# Substitutions in a minibinder against Brachyspira hemerythrin

Target, Brachyspira hemerythrin (possibly one domain of it): MSDKYIVWEDKYKVGYKRIDDQHLELIEIINDLHDCMDNRDSEDEELKAEFKKALRKTVDYVAFHFSYEEKIMHVIKYDKLIEHSSYHKEFTNTIYNYVKSYENGSLDAINNLVQYLKDWFLNHILVTDKKFIKEVKEALEKLSKEE

Starting binder, 77 residues: MNKSEKVDFKKFKRLLKKLVKRAIKDGEILTFEDYEIIFEVVYYVLYPDNANDEYSDDFKRAKRIMLEVYKEEKKKQ

Folding the sequences together gives this model.
């Protein structure tokens, strides 16, 4: 039963329903990519296409997830929006560089990508997003007390 | 569900309108998507234990309140 690359744990919850759902979905997407990464150079075109689809789904979902968080930051006027967004941009650029290396023939780039996704994303959830959601809740509480 | 809270629709609407007003005060024009994000921020922060019940009457009513606020603000443009 624990064959999954990343096992969801309650400690990953940040306490905001939509973000927790997105974090769980992203973990599932990363696990799917990990499970099919050996197909990245398969002679079977269907298996290779399934890998490339999983890779594209990962990149697209990361962009979607970051866009959602940044929209929250914008509407609440979060004072660390630029700093948080720079972490997202740096991650996105790193991911794109691994994908480009793979397209140029580096199979090890996919091993590095999958490990980077796991390590970066779990740290982002446990440190950065937990702090962000705590501060969103504090901002709303302060706003609710204003006349 | 034992820990779910009844939605205080007056409090929900008041906080929703405060976020909208703050976002608009510098002359920004909010899209419908911006209103959806504001709705979700207020609802999921105030009612974290209820958020699993998106089909509930309370969730649907809170969303209708957001739509009413959106339409009211659009008329002021």
């Amino acid at each position: 039963m624990s064959d999954k690359y990343i096992v969801w744990e309650d400690k990953y919850k940040v306490g905001y329903k939509r973000i927790d759902d997105q974090h769980l979905e992203l973990i599932e997407i990363i696990n799917d990519l990990h499970d099919c990464m050996d197909n990245r150079d398969s002679e079977d075109e269907e298996l290779k296409a399934e890998f490339k689809k999983a890779l594209r789904k990962t990149v697209d979902y990361v962009a979607f997830h970051f866009s959602y968080e940044e929209k929250i930051m914008h509407v609440i006027k979060y004072d660390k929006l630029i700093e948080h967004s720079s972490y997202h941009k740096e991650f996105t650029n790193t991911i794109y560089n691994y994908v480009k290396s793979y397209e140029n023939g580096s199979l090890d780039a996919i091993n590095n990508l999958v490990q980077y996704l796991k390590d970066w994303f779990l740290n982002h959830i446990l440190v950065t997003d937990k702090k962000f959601i705590k501060e969103v809740k504090e901002a709303l509480e302060k706003l609710s007390k204003e006349e | 569900m034992n820990k779910s809270e009844k939605v205080d629709f007056k409090k929900f609407k008041r906080l929703l309108k405060k976020l909208v007003k703050r976002a608009i005060k510098d002359g920004e024009i909010l899209t419908f998507e911006d209103y959806e994000i504001i709705f979700e921020v207020v609802y999921y922060v105030l009612y974290p234990d209820n958020a699993n019940d998106e089909y509930s009457d309370d969730f649907k009513r809170a969303k209708r309140i957001m739509l009413e606020v959106y339409k009211e603000e659009k008329k002021k443009q």

The target site has a hydrophobic middle formed by the helical residues Ile72, Val75, Ile76, Leu140 and Leu143. Around it lie target Tyr16 and Tyr68 and the basic Lys17, Arg18, Lys71 and Lys77. The binder covers this surface mainly with its first two helices.

All structures and outcomes here are computed, so every statement about binding is a prediction rather than a measurement. Each trial alters the parent sequence, meaning the best binder so far, and is compared with it.

## Trial 1: alanine 23 to valine, isoleucine 37 to valine

The pair ranks about level with the parent sequence and is not kept. In helix 1, Val23 gains a contact with target Val75. In helix 2, the shorter Val37 loses target Tyr68 but still rests on Lys71, Ile72 and Val75, so small packing changes may cancel.

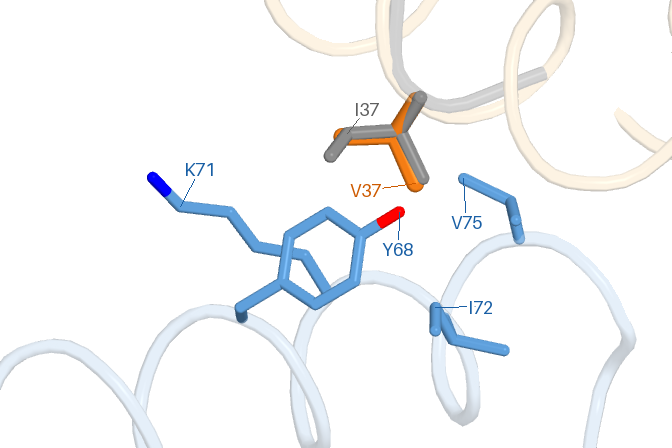
Isoleucine 37 to valine beside target Tyr68, Lys71, Ile72 and Val75, with the old side chain gray, the new one orange and target residues blue. In every panel, a dashed line is a polar contact in that particular model; the text counts only contacts that most of the models share.

## Trial 2: glutamate 28 to glutamine, tyrosine 44 to phenylalanine

No real change is predicted, and the parent sequence stays. Loop residue 28 goes from leaning on target His74 to hydrogen bonding with it. Phe44, in helix 2, keeps the ring against target Tyr16 and Lys17 and adds Arg18, suggesting that the hydroxyl is dispensable in this background.

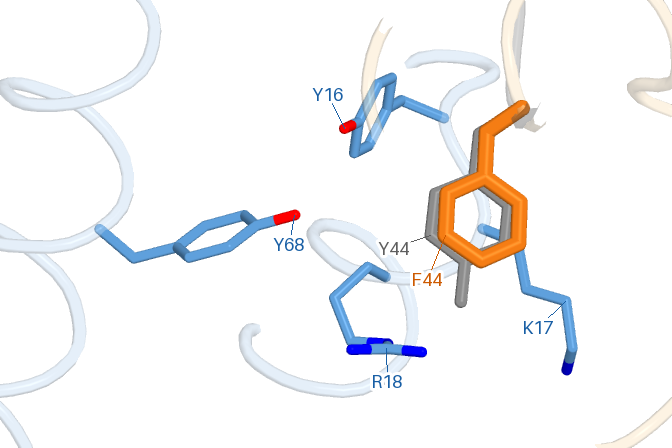
Tyrosine 44 to phenylalanine, with target Tyr16, Lys17, Arg18 and Tyr68.

## Trial 3: aspartate 26 to glutamate, glutamate 28 to glutamine

In silico this is a tie, so neither substitution is kept. The longer Glu26 in helix 1 forms a salt bridge with target Lys77, which aspartate only grazes, and Gln28 again bonds to target His74. Such polar contacts compete with water and may add little, and binder Arg14 also loses its bond to the target Ser144 backbone.

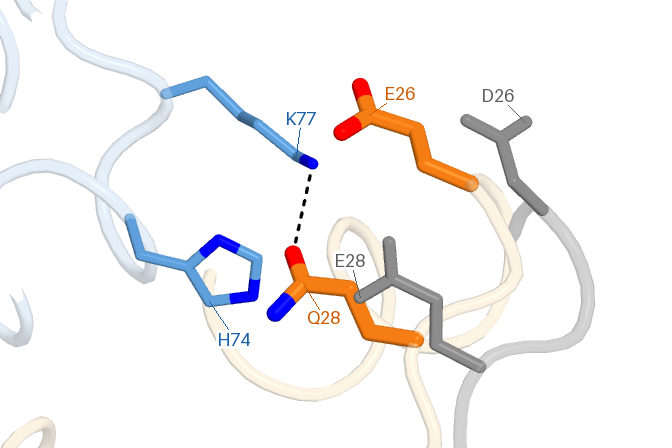
Aspartate 26 to glutamate and glutamate 28 to glutamine, with target His74 and Lys77.

## Trial 4: glutamate 5 to glutamine, glutamate 40 to aspartate

The modelled interface improves, and both substitutions enter the parent sequence. In helix 2, Asp40 keeps the hydrogen bond to target Tyr68 and now also sits against it, though glutamate's salt bridge to target Arg18 is absent from this model. Loop residue 5 has no lasting target contact in either form. A snugger fit of the shorter acid is plausible, but the two changes are not tested separately.

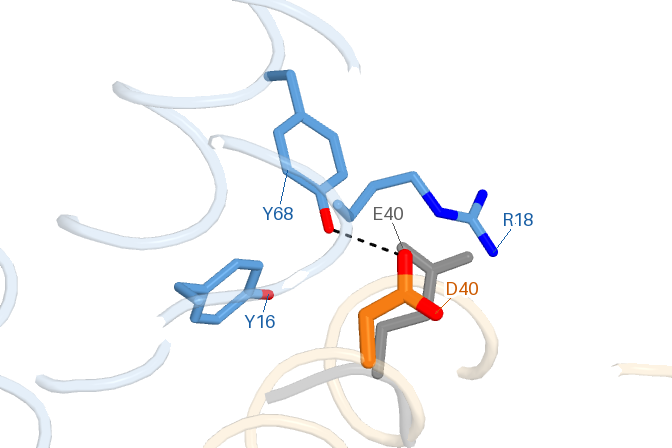
Glutamate 40 to aspartate, with target Tyr16, Arg18 and Tyr68.

## Trial 5: leucine 19 to tyrosine, aspartate 40 to asparagine, tyrosine 44 to phenylalanine

The result is a large predicted loss. Neutral Asn40 leaves target Tyr68 for Arg18, while Phe44 loses tyrosine's hydrogen bond to target Arg18 and retains only Tyr16. In helix 1, the bulkier Tyr19 trades target Val75 for Ile76 and Leu140. Since Phe44 is tolerated in trial 2, suspicion falls on the other two or on the combination.

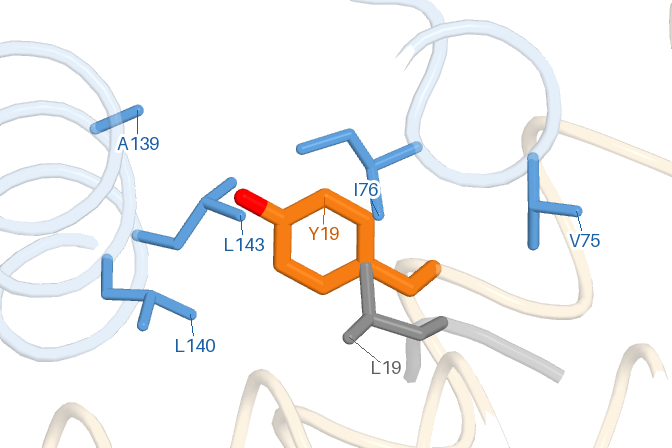
Leucine 19 to tyrosine, with target Val75, Ile76, Leu140 and Leu143.

## Trial 6: lysine 18 to asparagine, aspartate 26 to glutamine, tyrosine 44 to aspartate

By the model, this variant is far less likely to bind. Binder Lys18, in helix 1, hydrogen bonds to the backbone of target Leu143 and Glu146, whereas asparagine reaches only Leu143. Gln26 replaces a salt bridge to target Lys77 with a hydrogen bond. Asp44 pairs with target Arg18 but gives up Lys17, and that new charge pair apparently cannot cover the losses.

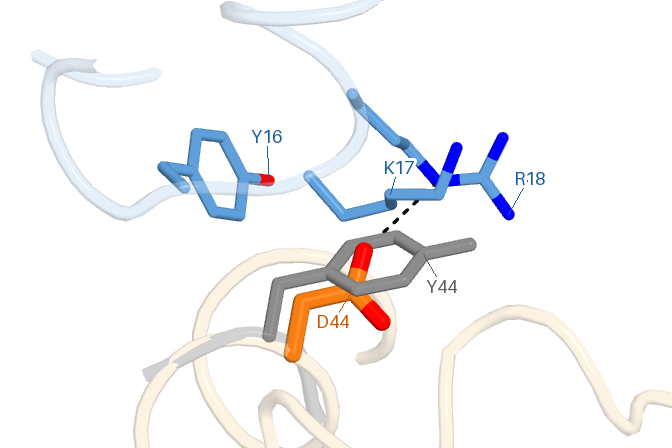
Tyrosine 44 to aspartate, with target Tyr16, Lys17 and Arg18.

## Trial 7: lysine 18 to aspartate, isoleucine 37 to leucine, valine 42 to methionine

This set ranks far lower. Aspartate cannot donate hydrogen bonds as lysine does, and position 18 loses its hold on the target. Leu37, branched at a different carbon from isoleucine, drops target Val75. Position 42 in helix 2 only brushes target Leu140 either way, making it the least obvious cause.

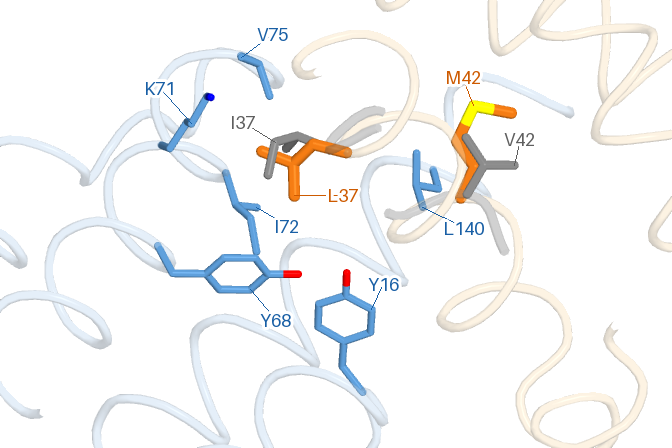
Isoleucine 37 to leucine and valine 42 to methionine, with target Tyr68, Lys71, Ile72, Val75 and Leu140.

## Trial 8: isoleucine 38 to methionine, valine 41 to alanine, asparagine 52 to glutamate

The variant outperforms the parent sequence in silico, and all three substitutions are carried forward. In helix 2, Met38 keeps target Val75, and Ala41 keeps target Ile72 while losing a backbone hydrogen bond to Tyr16. Glu52, in helix 3, loses a hydrogen bond to target Lys17.

These local contacts do not explain the gain. Elsewhere, binder Lys11 acquires a salt bridge to target Glu141 and a contact with Ser144, so the helices may settle slightly differently.

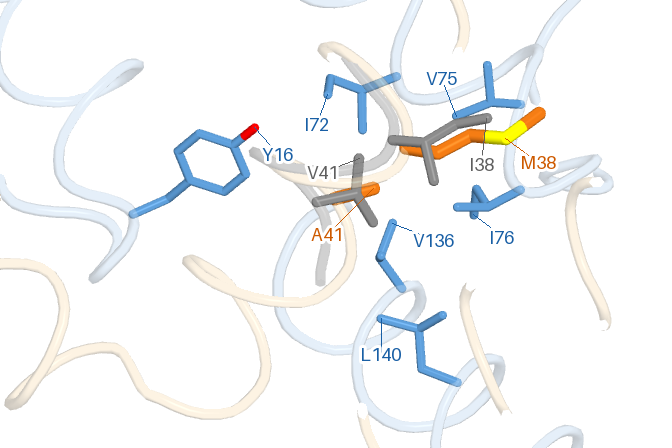
Isoleucine 38 to methionine and valine 41 to alanine, with target Tyr16, Ile72, Val75 and Leu140.

## Trial 9: lysine 18 to isoleucine, leucine 46 to aspartate, alanine 51 to glutamate

The modelled interface deteriorates sharply. Ile18 still touches target Leu143 but has no amine for the backbone bonds. Leu46, in helix 2, lies against target Leu140 and Glu141, and aspartate loses both, as might be expected of an acid facing a hydrophobic residue and another acid. Position 51 in helix 3 stays marginal to target Lys17.

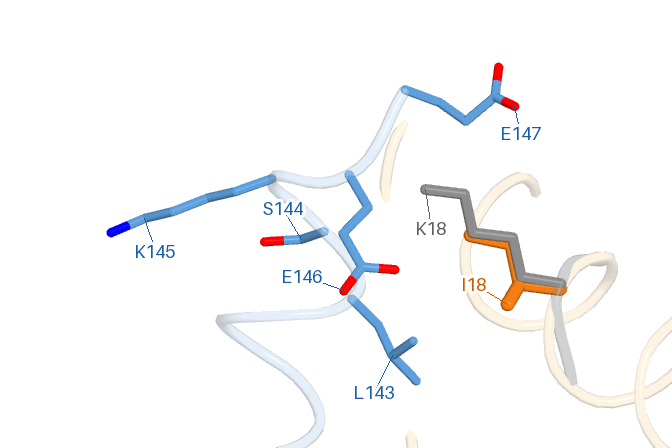
Lysine 18 to isoleucine, with target Leu143 through Glu147.

## Trial 10: leucine 16 to methionine, tyrosine 43 to phenylalanine, asparagine 50 to alanine

The ranking hardly moves, and the parent sequence is retained. These positions, in helices 1, 2 and 3 respectively, make no persistent target contact before or after, which fits the neutral result.

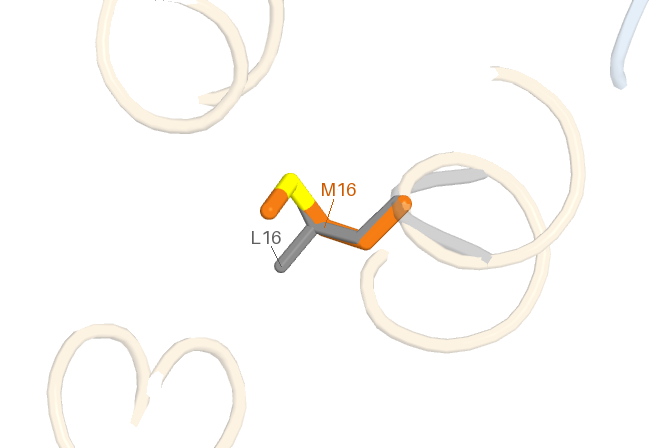
Leucine 16 to methionine, with no target residue near enough to draw.

## Trial 11: lysine 11 to asparagine, aspartate 40 to valine

This pair underperforms badly in silico. Asn11, in helix 1, loses the salt bridge to target Glu141. In the current parent sequence Asp40 both pairs with target Arg18 and hydrogen bonds to Tyr68, while valine merely rests on target Tyr16 and Arg18. Removing two complementary charges together probably accounts for much of the drop.

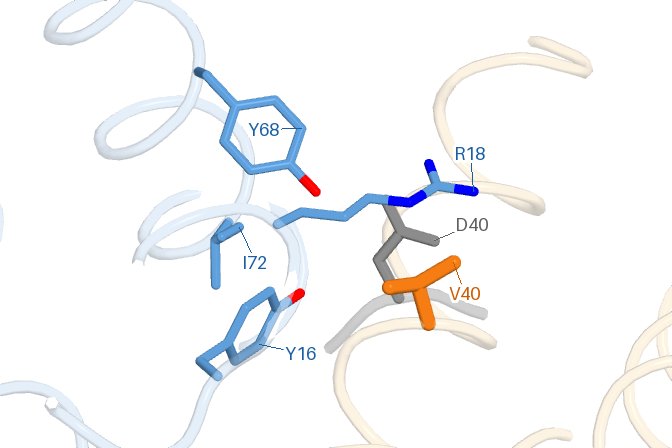
Aspartate 40 to valine, with target Tyr16, Arg18, Tyr68 and Ile72.

## Trial 12: glutamate 28 to valine, isoleucine 37 to valine, glutamate 54 to arginine

A steep predicted loss follows. Val28 gives up a hydrogen bond to target His74 and a salt bridge to Lys77. Loop residue 54 loses target Lys17, which may repel the new arginine. Val37 sheds target Tyr68 just as in the neutral trial 1, so the lost acids are the likelier cause.

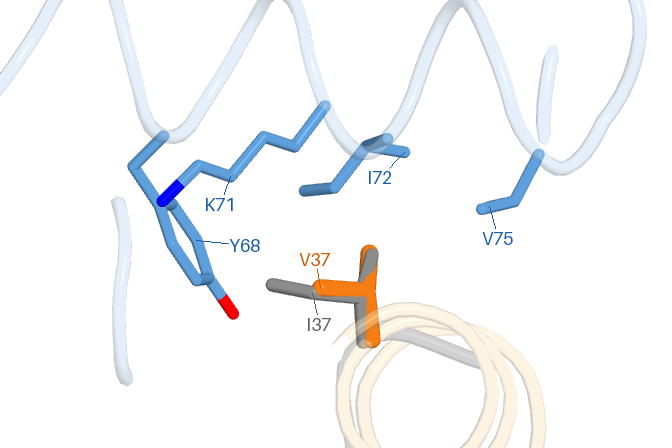
Isoleucine 37 to valine, with target Tyr68, Lys71, Ile72 and Val75.

## Trial 13: glutamate 33 to aspartate, alanine 41 to leucine, tyrosine 44 to arginine

The model makes this design much less likely to bind. Asp33, in helix 2, seems too short to keep the salt bridge with target Lys71. Arg44 loses target Lys17 and puts a positive charge beside target Arg18, where tyrosine makes a hydrogen bond. Leu41 touches target Ile72 as alanine does, gaining no partner for its bulk.

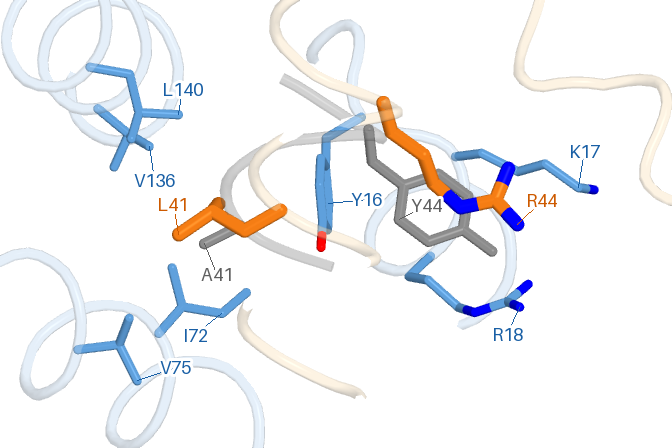
Alanine 41 to leucine and tyrosine 44 to arginine, with target Tyr16, Lys17, Arg18 and Ile72.

## Trial 14: glutamate 33 to valine, aspartate 40 to methionine

The design ranks lower than the parent sequence. Val33 loses the salt bridge to target Lys71, and Met40 lies against target Arg18 without the charge pairing or the bond to Tyr68. Hydrophobic side chains appear to be poor replacements for acids along this basic edge.

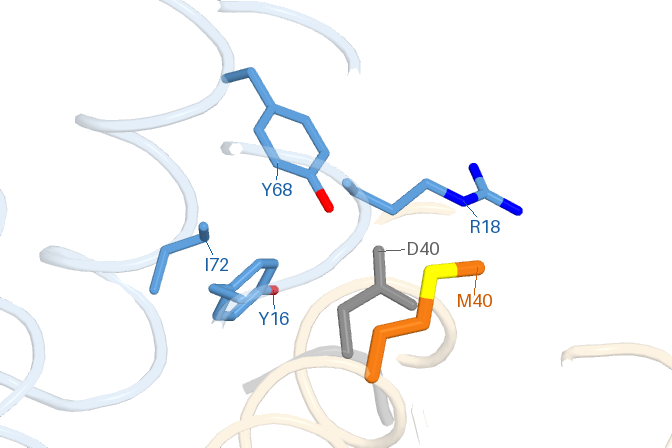
Aspartate 40 to methionine, with target Tyr16, Arg18, Tyr68 and Ile72.

## Trial 15: isoleucine 37 to phenylalanine, valine 45 to glycine

Here the modelled interface deteriorates. Phe37 loses target Val75. Val45, in helix 2, nestles among target Tyr16, Val136, Lys137 and Leu140, all of which glycine scarcely reaches. Glycine may also destabilize the helix.

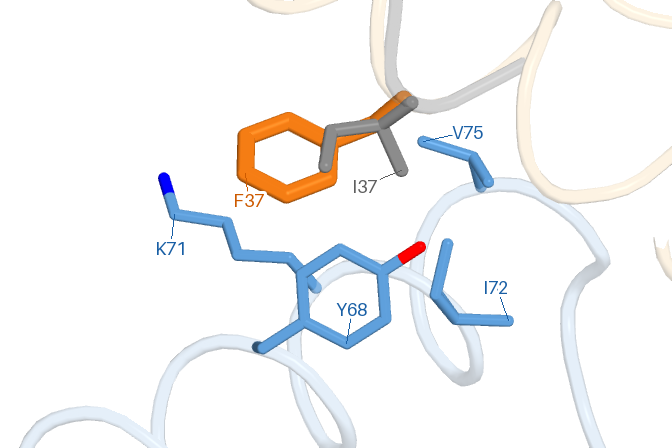
Isoleucine 37 to phenylalanine, with target Tyr68, Lys71, Ile72 and Val75.

## Trial 16: arginine 14 to tyrosine, isoleucine 37 to tryptophan, glutamate 52 to tryptophan

The three aromatics bring a predicted loss. Tyr14, in helix 1, gains packing on target Ser144 and a bond to the Glu146 backbone, and Trp52 settles on target Lys17. However, Trp37 loses target Val75, binder Lys18 loses both backbone bonds, and binder Glu33 loses its salt bridge. The rings may displace better contacts than they add.

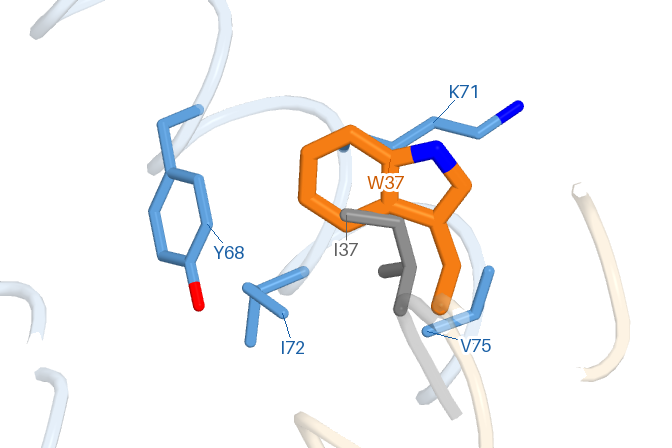
Isoleucine 37 to tryptophan, with target Tyr68, Lys71, Ile72 and Val75.

## Trial 17: aspartate 34 to phenylalanine, isoleucine 37 to threonine

This pair is about as likely to bind, by the model, and is not adopted. Thr37 behaves like valine, losing target Tyr68 but keeping Lys71, Ile72 and Val75. Phe34, in helix 2, covers target Val75, which aspartate hardly meets, and may compensate.

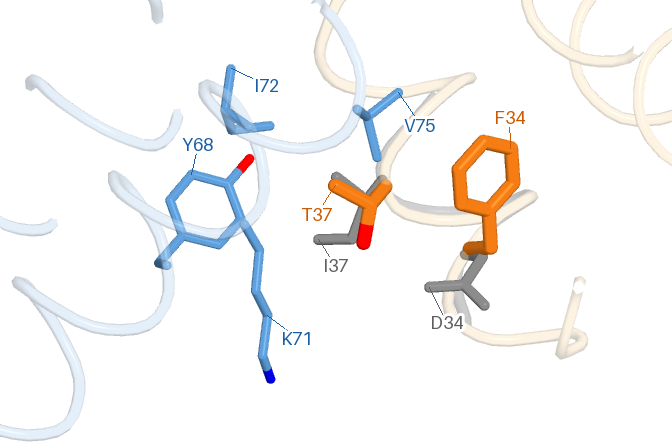
Aspartate 34 to phenylalanine and isoleucine 37 to threonine, with target Tyr68, Lys71, Ile72 and Val75.

## Trial 18: arginine 22 to threonine, proline 48 to histidine, glutamate 52 to leucine

In silico the variant underperforms by a wide margin. Thr22, in helix 1, stays against target Lys77 but loses arginine's hydrogen bond to the target Ile76 backbone, which may matter more than relieving the like-charge pairing with Lys77. In helix 3, His48 gains contact with target Gly15 and Leu52 remains peripheral. Replacing proline could also alter the local backbone.

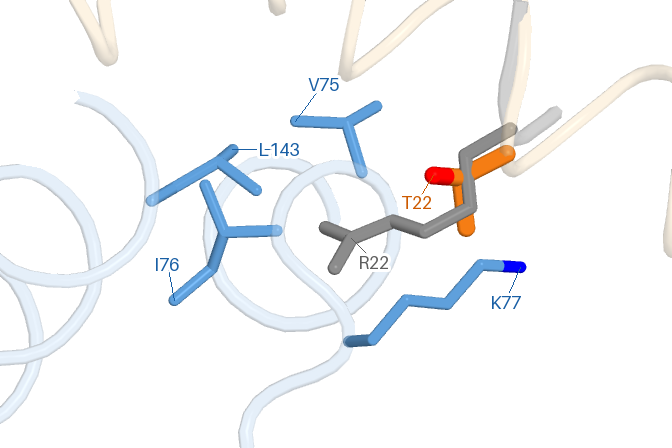
Arginine 22 to threonine, with target Val75, Ile76, Lys77 and Leu143.

## The resulting design and what the target wants

The best design is that of trial 8, which ranks far higher than the start in the predictions. It carries Gln5 and Asp40 from trial 4, plus Met38, Ala41 and Glu52.

Final binder: MNKSQKVDFKKFKRLLKKLVKRAIKDGEILTFEDYEIMFDAVYYVLYPDNAEDEYSDDFKRAKRIMLEVYKEEKKKQ

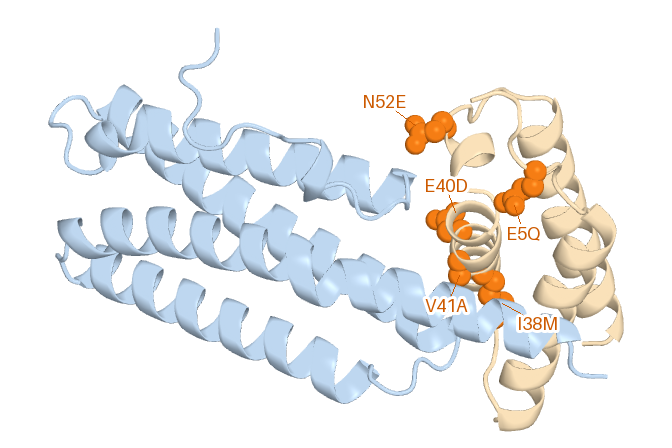
The whole final complex, with the target pale blue, the binder pale orange and side chains that differ from the start as orange spheres.

Every trial combines substitutions, so preferences at single positions are inferences. Over the hydrophobic middle, the predictions favor aliphatic side chains, as at binder Leu15, Leu19, Ile37, Met38, Ala41, Val45 and Leu46. Position 37 seems to suit a beta-branched residue, since isoleucine, valine and threonine all keep target Val75.

Around the edge, the predictions favor binder acids facing target bases: Asp26 and Glu28 at Lys77, Glu33 at Lys71, and Asp40 at Arg18, where it also bonds to target Tyr68. Binder position 44 does best with an aromatic ring against target Tyr16, Lys17 and Arg18. Helix 1 calls for long basic side chains, with Lys11 pairing with target Glu141, and binder Lys18 and Arg22 bonding to the target backbone.

The predictions argue against shortening those basic residues, making the acids hydrophobic, placing a charge at 44 or 46, removing the side chain at 45, or putting leucine or a large ring at 37.